# Designing a nanobody against a Streptomyces peptidase M41 domain-containing protein

The target is a peptidase M41 domain-containing protein from Streptomyces.

Target sequence, possibly a single domain: MTTELARLRIRDCLAFDDRQYLLFTAVHEAGHAVAGAATGDFWMGETVLTIHPGALTDAYTEVSWGDIRTQLVYLPGGELAQMRWLHEQRLWTAMRGRATRNAALHDHAALRSLGFDWRARHAAAQEADAHLARHWSAVLDVAGRLAAAGRISGDEVCEVMNHHLFAP

Starting nanobody, numbered sequentially along the chain: QVQLQESGGGLVQAGGSLRLSCAASGSISSRSATGWYRQAPGKQRELVAAISSRGDTYYANSVKGRFTISRDNAANTVYLQMNSLKPEDTAVYYCNVNSHDRFGALYQYWGQGTQVTVSS

The two are predicted to dock like this:
């Protein structure tokens, strides 16, 4: 099965309409961006999403980090944000949970390639989840902007996060 | 698959200049960020400068105003111009490319490193 066919099957298992799928994908990228930015050791050029009607959403992000260990916090941010979003939106099912994990296999592979043990990866995932919880309104805002404009810069992500930190 | 080759390192007196080059085999994706890292003896590897595919740049505070990163996409090459060098800049310098495929999978590529030594 080609990588493209595997991703189409994952989309079928999610059973989202086009709008839900776009938001689901935008939440993944927003989760990465916010988790990374919250470390204070992260730089992002921009994130771009491209929508193909009835098909896959392509995504890319231009990232660098000061310490390579920062990737341990960045990489789990996408899947963790999607899981939180599914529960919050009352969209979670066991099938969608499995599909979300399958859609994040590339992030898991990148994590394993870094050579850190399970305990380090687990602790970093807990840190990422804490960042997402603290900045959840910013994650949703970033995702909405990304879905609407198809792109967002790292400066804009930081601006959004600062705005939400100081909101009542 | 991308292989990175650094060149231009060496020994230089404080106040001097060096230009590092990083040549990539294969195509550097328009979806990649490139950067220079350095690692001094006994220290962790740190990001020195980064440049996006659109030309947006980042510099560590310790090198701002002294170092300039640039990118020649046609030549598949990234440069680091290092001016007003200080002994504290002594390190092995590594080229890095962080690239995504169309589905968002992250691939990281590193060069072998080039030594920069700044004598007082």

All structures and binding effects here are computed predictions, not laboratory measurements.

## R31F

R31F is predicted to impair binding. The binder's R31, in CDR1, lies against target Y60. Phenylalanine might seem a natural partner for that ring, but the variant has no reliable pose, so contacts cannot explain the loss. The starting design stays.

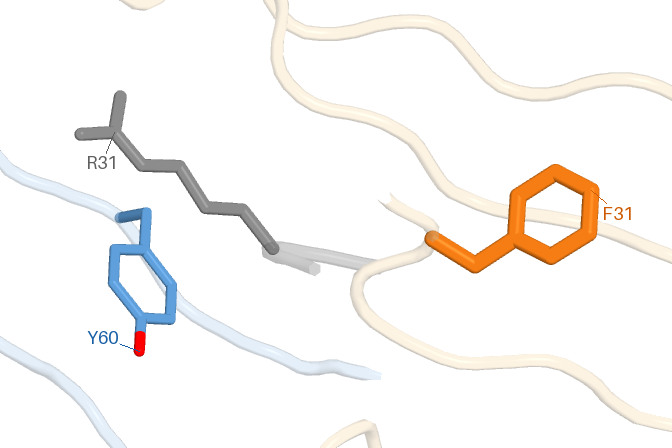
R31F beside target Y60, overlaid on the earlier pose, with the old side chain gray, the new one orange and target residues blue. These views use one predicted model apiece and draw its polar contacts as dashes; the text goes by what most predictions agree on, which may be fewer bonds.

## S52R and T57S

This CDR2 variant is predicted to be strongly affinity-lowering. The binder's S52 rests on target W43, which its T57 only grazes. A long, charged arginine may fit poorly here, but no dependable pose emerges and the mutations cannot be separated.

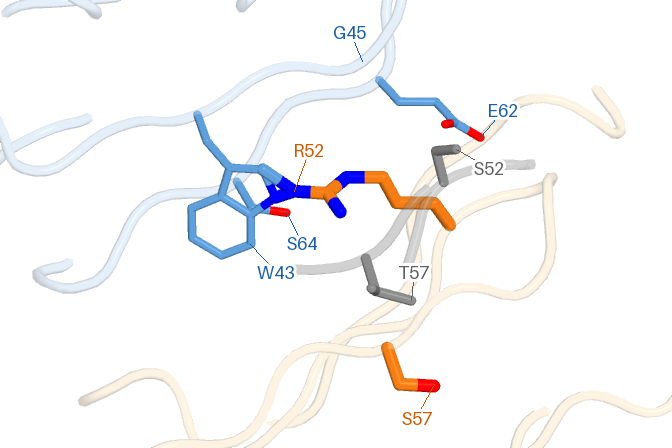
S52R and T57S with target W43, G45, E62 and S64.

## D56G and L106I

Following D56G and L106I, the target is expected to be bound less well. Binder position 56, in CDR2, skims target W43 before and after. In CDR3, L106 packs against target W65, whereas isoleucine merely brushes Y74 and L75. The binder's framework L47 also loses W65, so branching nearer the backbone may unsettle this hydrophobic patch.

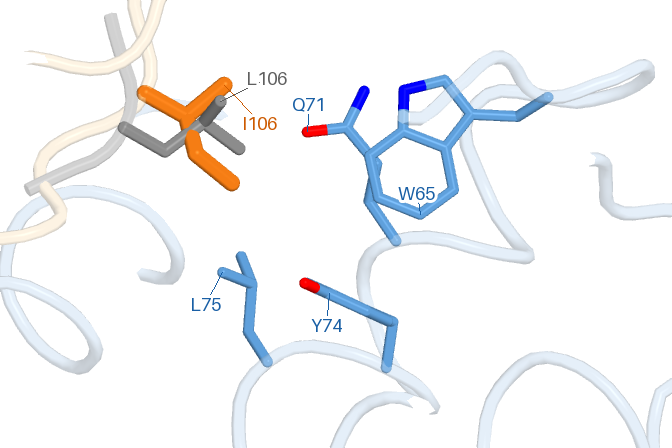
L106I with target W65, Q71, Y74 and L75.

## F103E

The thing to know about F103E is that it strengthens the predicted interaction. The binder's F103, in CDR3, lies against target T3, E4, R7 and L56. Glutamate keeps T3, and the backbone hydrogen bond moves from target R7 to H106. Packing is lost here and elsewhere, so the contacts do not readily explain the gain. F103E is carried forward.

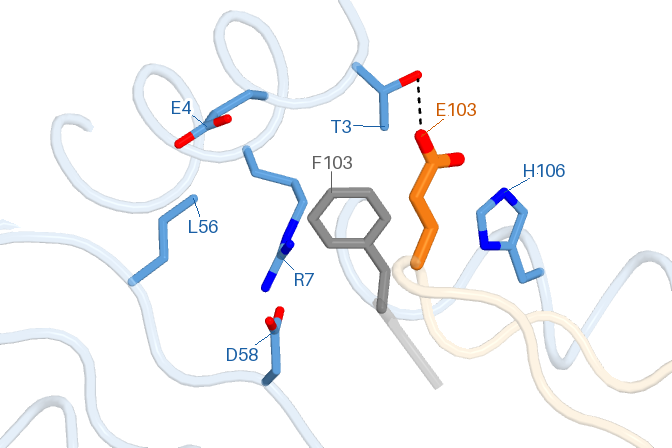
F103E with target T3, E4, R7, L56, D58 and H106.

## D56S and L106N

If D56S and L106N are tested, they should come out about level with the best design so far. Binder position 56 remains marginal, near target W43. Asparagine at 106 exchanges packing on target W65 for a hydrogen bond to Q71, plausibly an even trade. Neither mutation is kept.

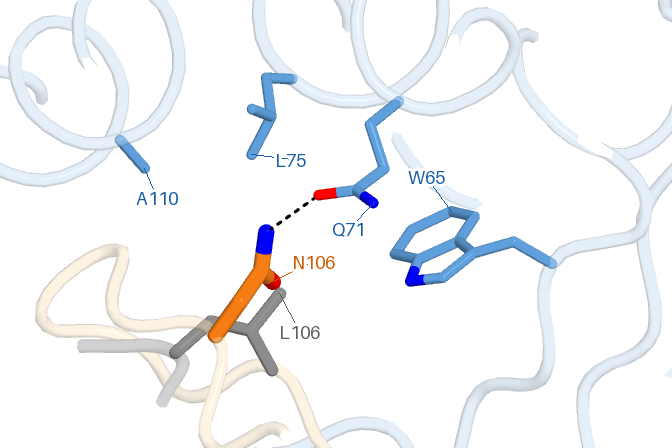
L106N with target W65, Q71, L75 and A110.

## S53L

For S53L, the prediction is impaired binding. The binder's S53, in CDR2, hydrogen-bonds to target E62 through both backbone and side chain. Leucine keeps only the backbone bond. This lone mutation suggests that the small hydroxyl suits the carboxylate better than a hydrocarbon does.

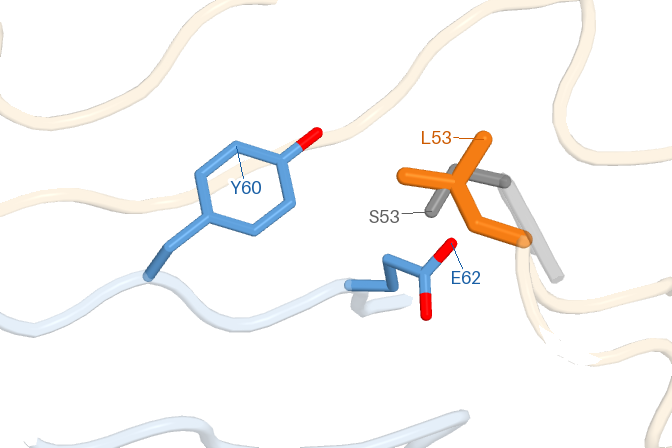
S53L with target Y60 and E62.

## R31S and S32T

This CDR1 variant is computed to lower affinity sharply. The binder's R31 leans on target Y60, while S32 just reaches E62. No trustworthy pose results. Losing arginine is a reasonable suspect, given R31F, but threonine may contribute.

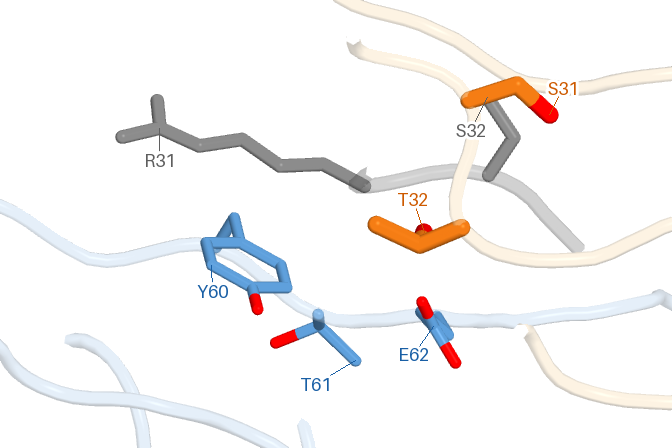
R31S and S32T overlaid on the earlier pose, with target Y60, T61 and E62.

## S53D and Y58N

With S53D and Y58N, the target is expected to be bound far less well than by the best design so far. The pose is uncertain, but both CDR2 changes have plausible costs: aspartate brings negative charge toward target E62, and asparagine removes a ring that covers target W43.

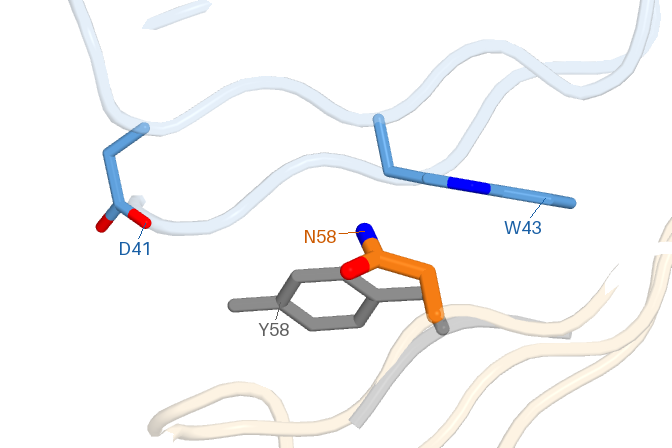
Y58N overlaid on the earlier pose, with target D41 and W43.

## S52F and E103W

The main point about S52F and E103W is that they strengthen predicted binding. The binder's S52 has only glancing contacts, whereas phenylalanine lies across target W43, M44, G45, E62 and V63. Tryptophan at 103 keeps target T3, regains E4, R7 and L56, and adds H52, with its backbone bonding to R7 again. Both rings probably bury more surface, though neither is tested alone. Both are carried forward.

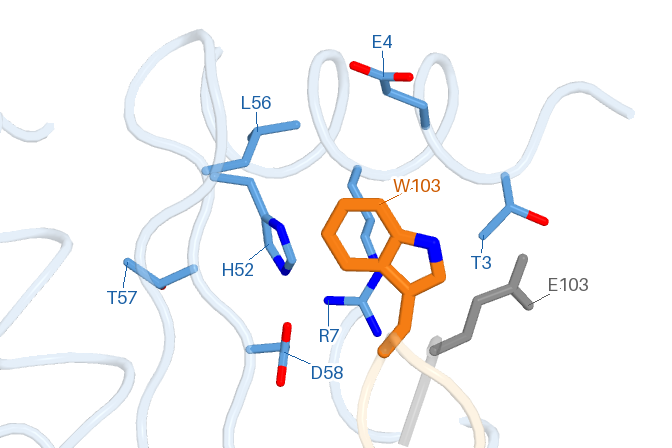
E103W with target T3, E4, R7, H52, L56, T57 and D58.

## R31Y and H100R

If tested, R31Y with H100R should fall far behind the best design so far. The binder's R31 now forms a salt bridge with target D58, which tyrosine gives up while touching V48 and Y60. In CDR3, arginine at 100 gains a salt bridge to target D107 but loses histidine's packing on Y60 and hydrogen bond to the T61 backbone. The new ion pair apparently cannot cover these losses.

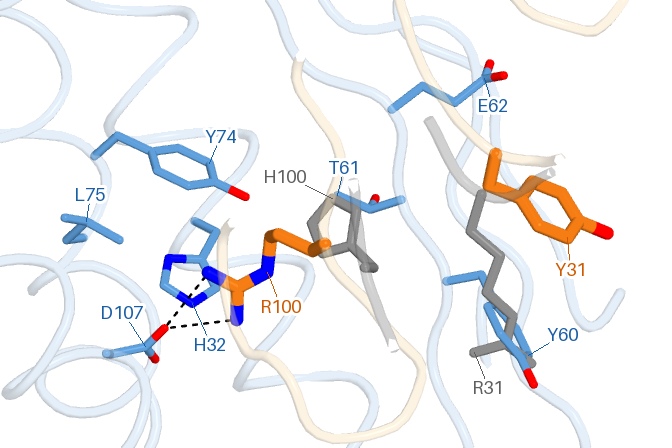
H100R and R31Y with target H32, Y60, T61, E62, Y74, L75 and D107.

## S53Y and N98Y

For S53Y with N98Y, the model points to severe impairment. The binder's S53 hydrogen-bonds to target E62, and N98, in CDR3, to the backbone of target V63. Bulky rings may crowd these close polar contacts, though there is no credible pose to confirm it.

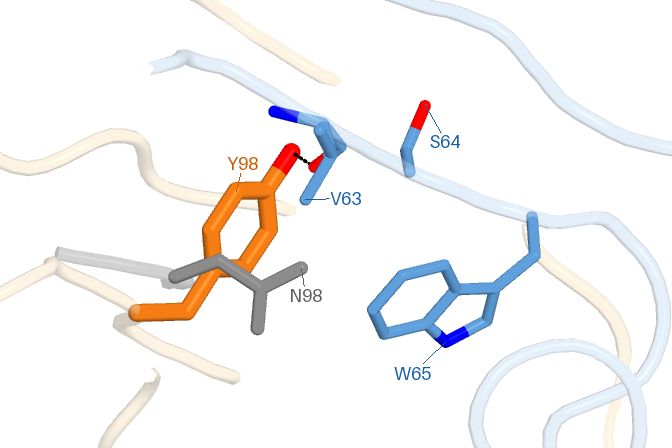
N98Y with target V63, S64 and W65.

## D56R and A105G

This variant is predicted to be affinity-enhancing. The binder's D56 only skirts target M44 and G45, but arginine reaches a salt bridge with D155. Glycine at 105, in CDR3, eases away from target H106, while the binder's H100 gains packing on H32 and V63 and a backbone-to-backbone bond with T61. The charge pair, a better-seated loop or both may be responsible. Both mutations are carried forward.

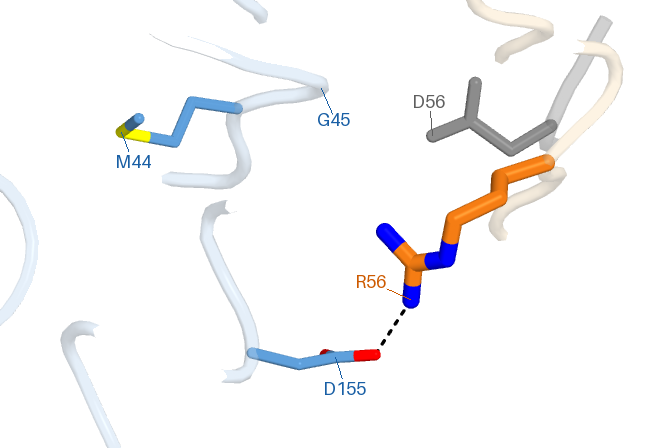
D56R with target M44, G45 and D155.

## S53D and G105T

Following S53D and G105T, predicted binding is far weaker. The binder's D53 keeps the backbone bond to target E62 but replaces the hydroxyl's bond with likely repulsion. Threonine at 105 presses on target H106, and the binder's H100 loses its newly gained contacts. Either change could be costly.

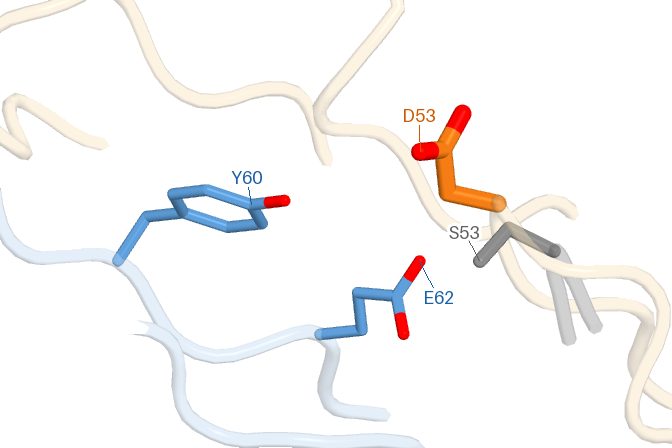
S53D with target Y60 and E62.

## F52S and D101G

What matters about F52S and D101G is that they leave the predicted interaction about the same. Serine at binder position 52 keeps only light contact with target W43, G45 and E62, while position 101, in CDR3, stays peripheral to target A59 and Y60. The binder's A50 and Y37 regain packing on W43 and W65 respectively, perhaps compensating. F52 thus looks dispensable in this setting, but the variant is not adopted.

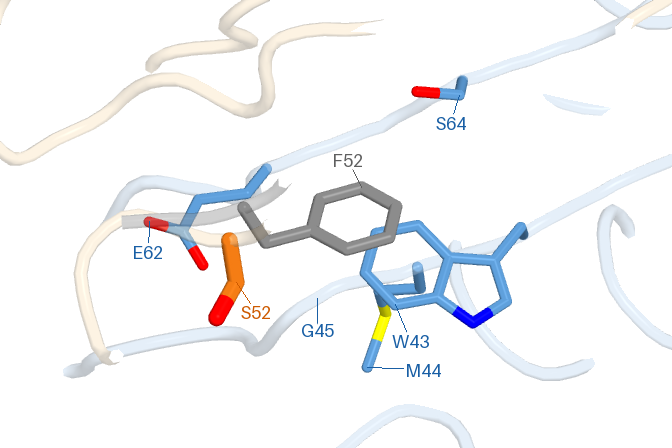
F52S with target W43, M44, G45, E62 and S64.

## Y58H and G105K

If tested, Y58H with G105K should trail the best design so far by a wide margin. Histidine at binder position 58 still packs against target W43 and adds a hydrogen bond, while lysine at 105 scarcely meets target H106. The binder's H100 loses the same contacts as in the G105T variant, hinting that a side chain at 105 shifts CDR3.

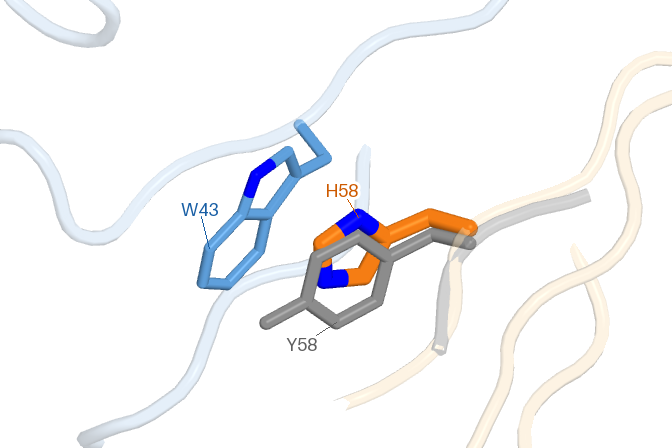
Y58H with target W43.

## The best design

The best design overall comes from the D56R and A105G variant and carries S52F, D56R, F103W and A105G. It is predicted to bind far better than the start, with a confidently modelled interface.

Final sequence: QVQLQESGGGLVQAGGSLRLSCAASGSISSRSATGWYRQAPGKQRELVAAIFSRGRTYYANSVKGRFTISRDNAANTVYLQMNSLKPEDTAVYYCNVNSHDRWGGLYQYWGQGTQVTVSS

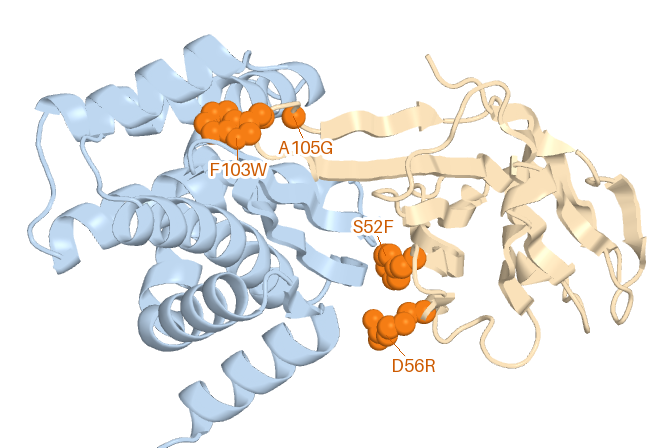
The final complex, with the target pale blue, the binder pale orange and side chains that differ from the start as orange spheres.

## What the target wants

The predictions favor polar partners along the target's strand from D58 to V63: binder R31 against D58 and Y60, the small hydroxyl of S53 at E62, and N98, H100 and R102 bonding to the strand's backbone. Arginine at 56 supplies a complementary charge for target D155.

Around these, they favor hydrophobic cover, with binder Y58 on target W43, L47 and L106 on W65, and W103 against R7 and I10. There is some latitude: position 52 accepts phenylalanine or serine, 106 can take asparagine, and glutamate outperforms phenylalanine at 103. Glycine at 105 accompanies the best-seated H100.

The predictions argue against replacing R31 or putting bulk or negative charge at 53. On the weaker evidence of paired mutations, they also discourage arginine at 52 or 100, tyrosine at 98, isoleucine at 106, losing Y58, and threonine or lysine at 105.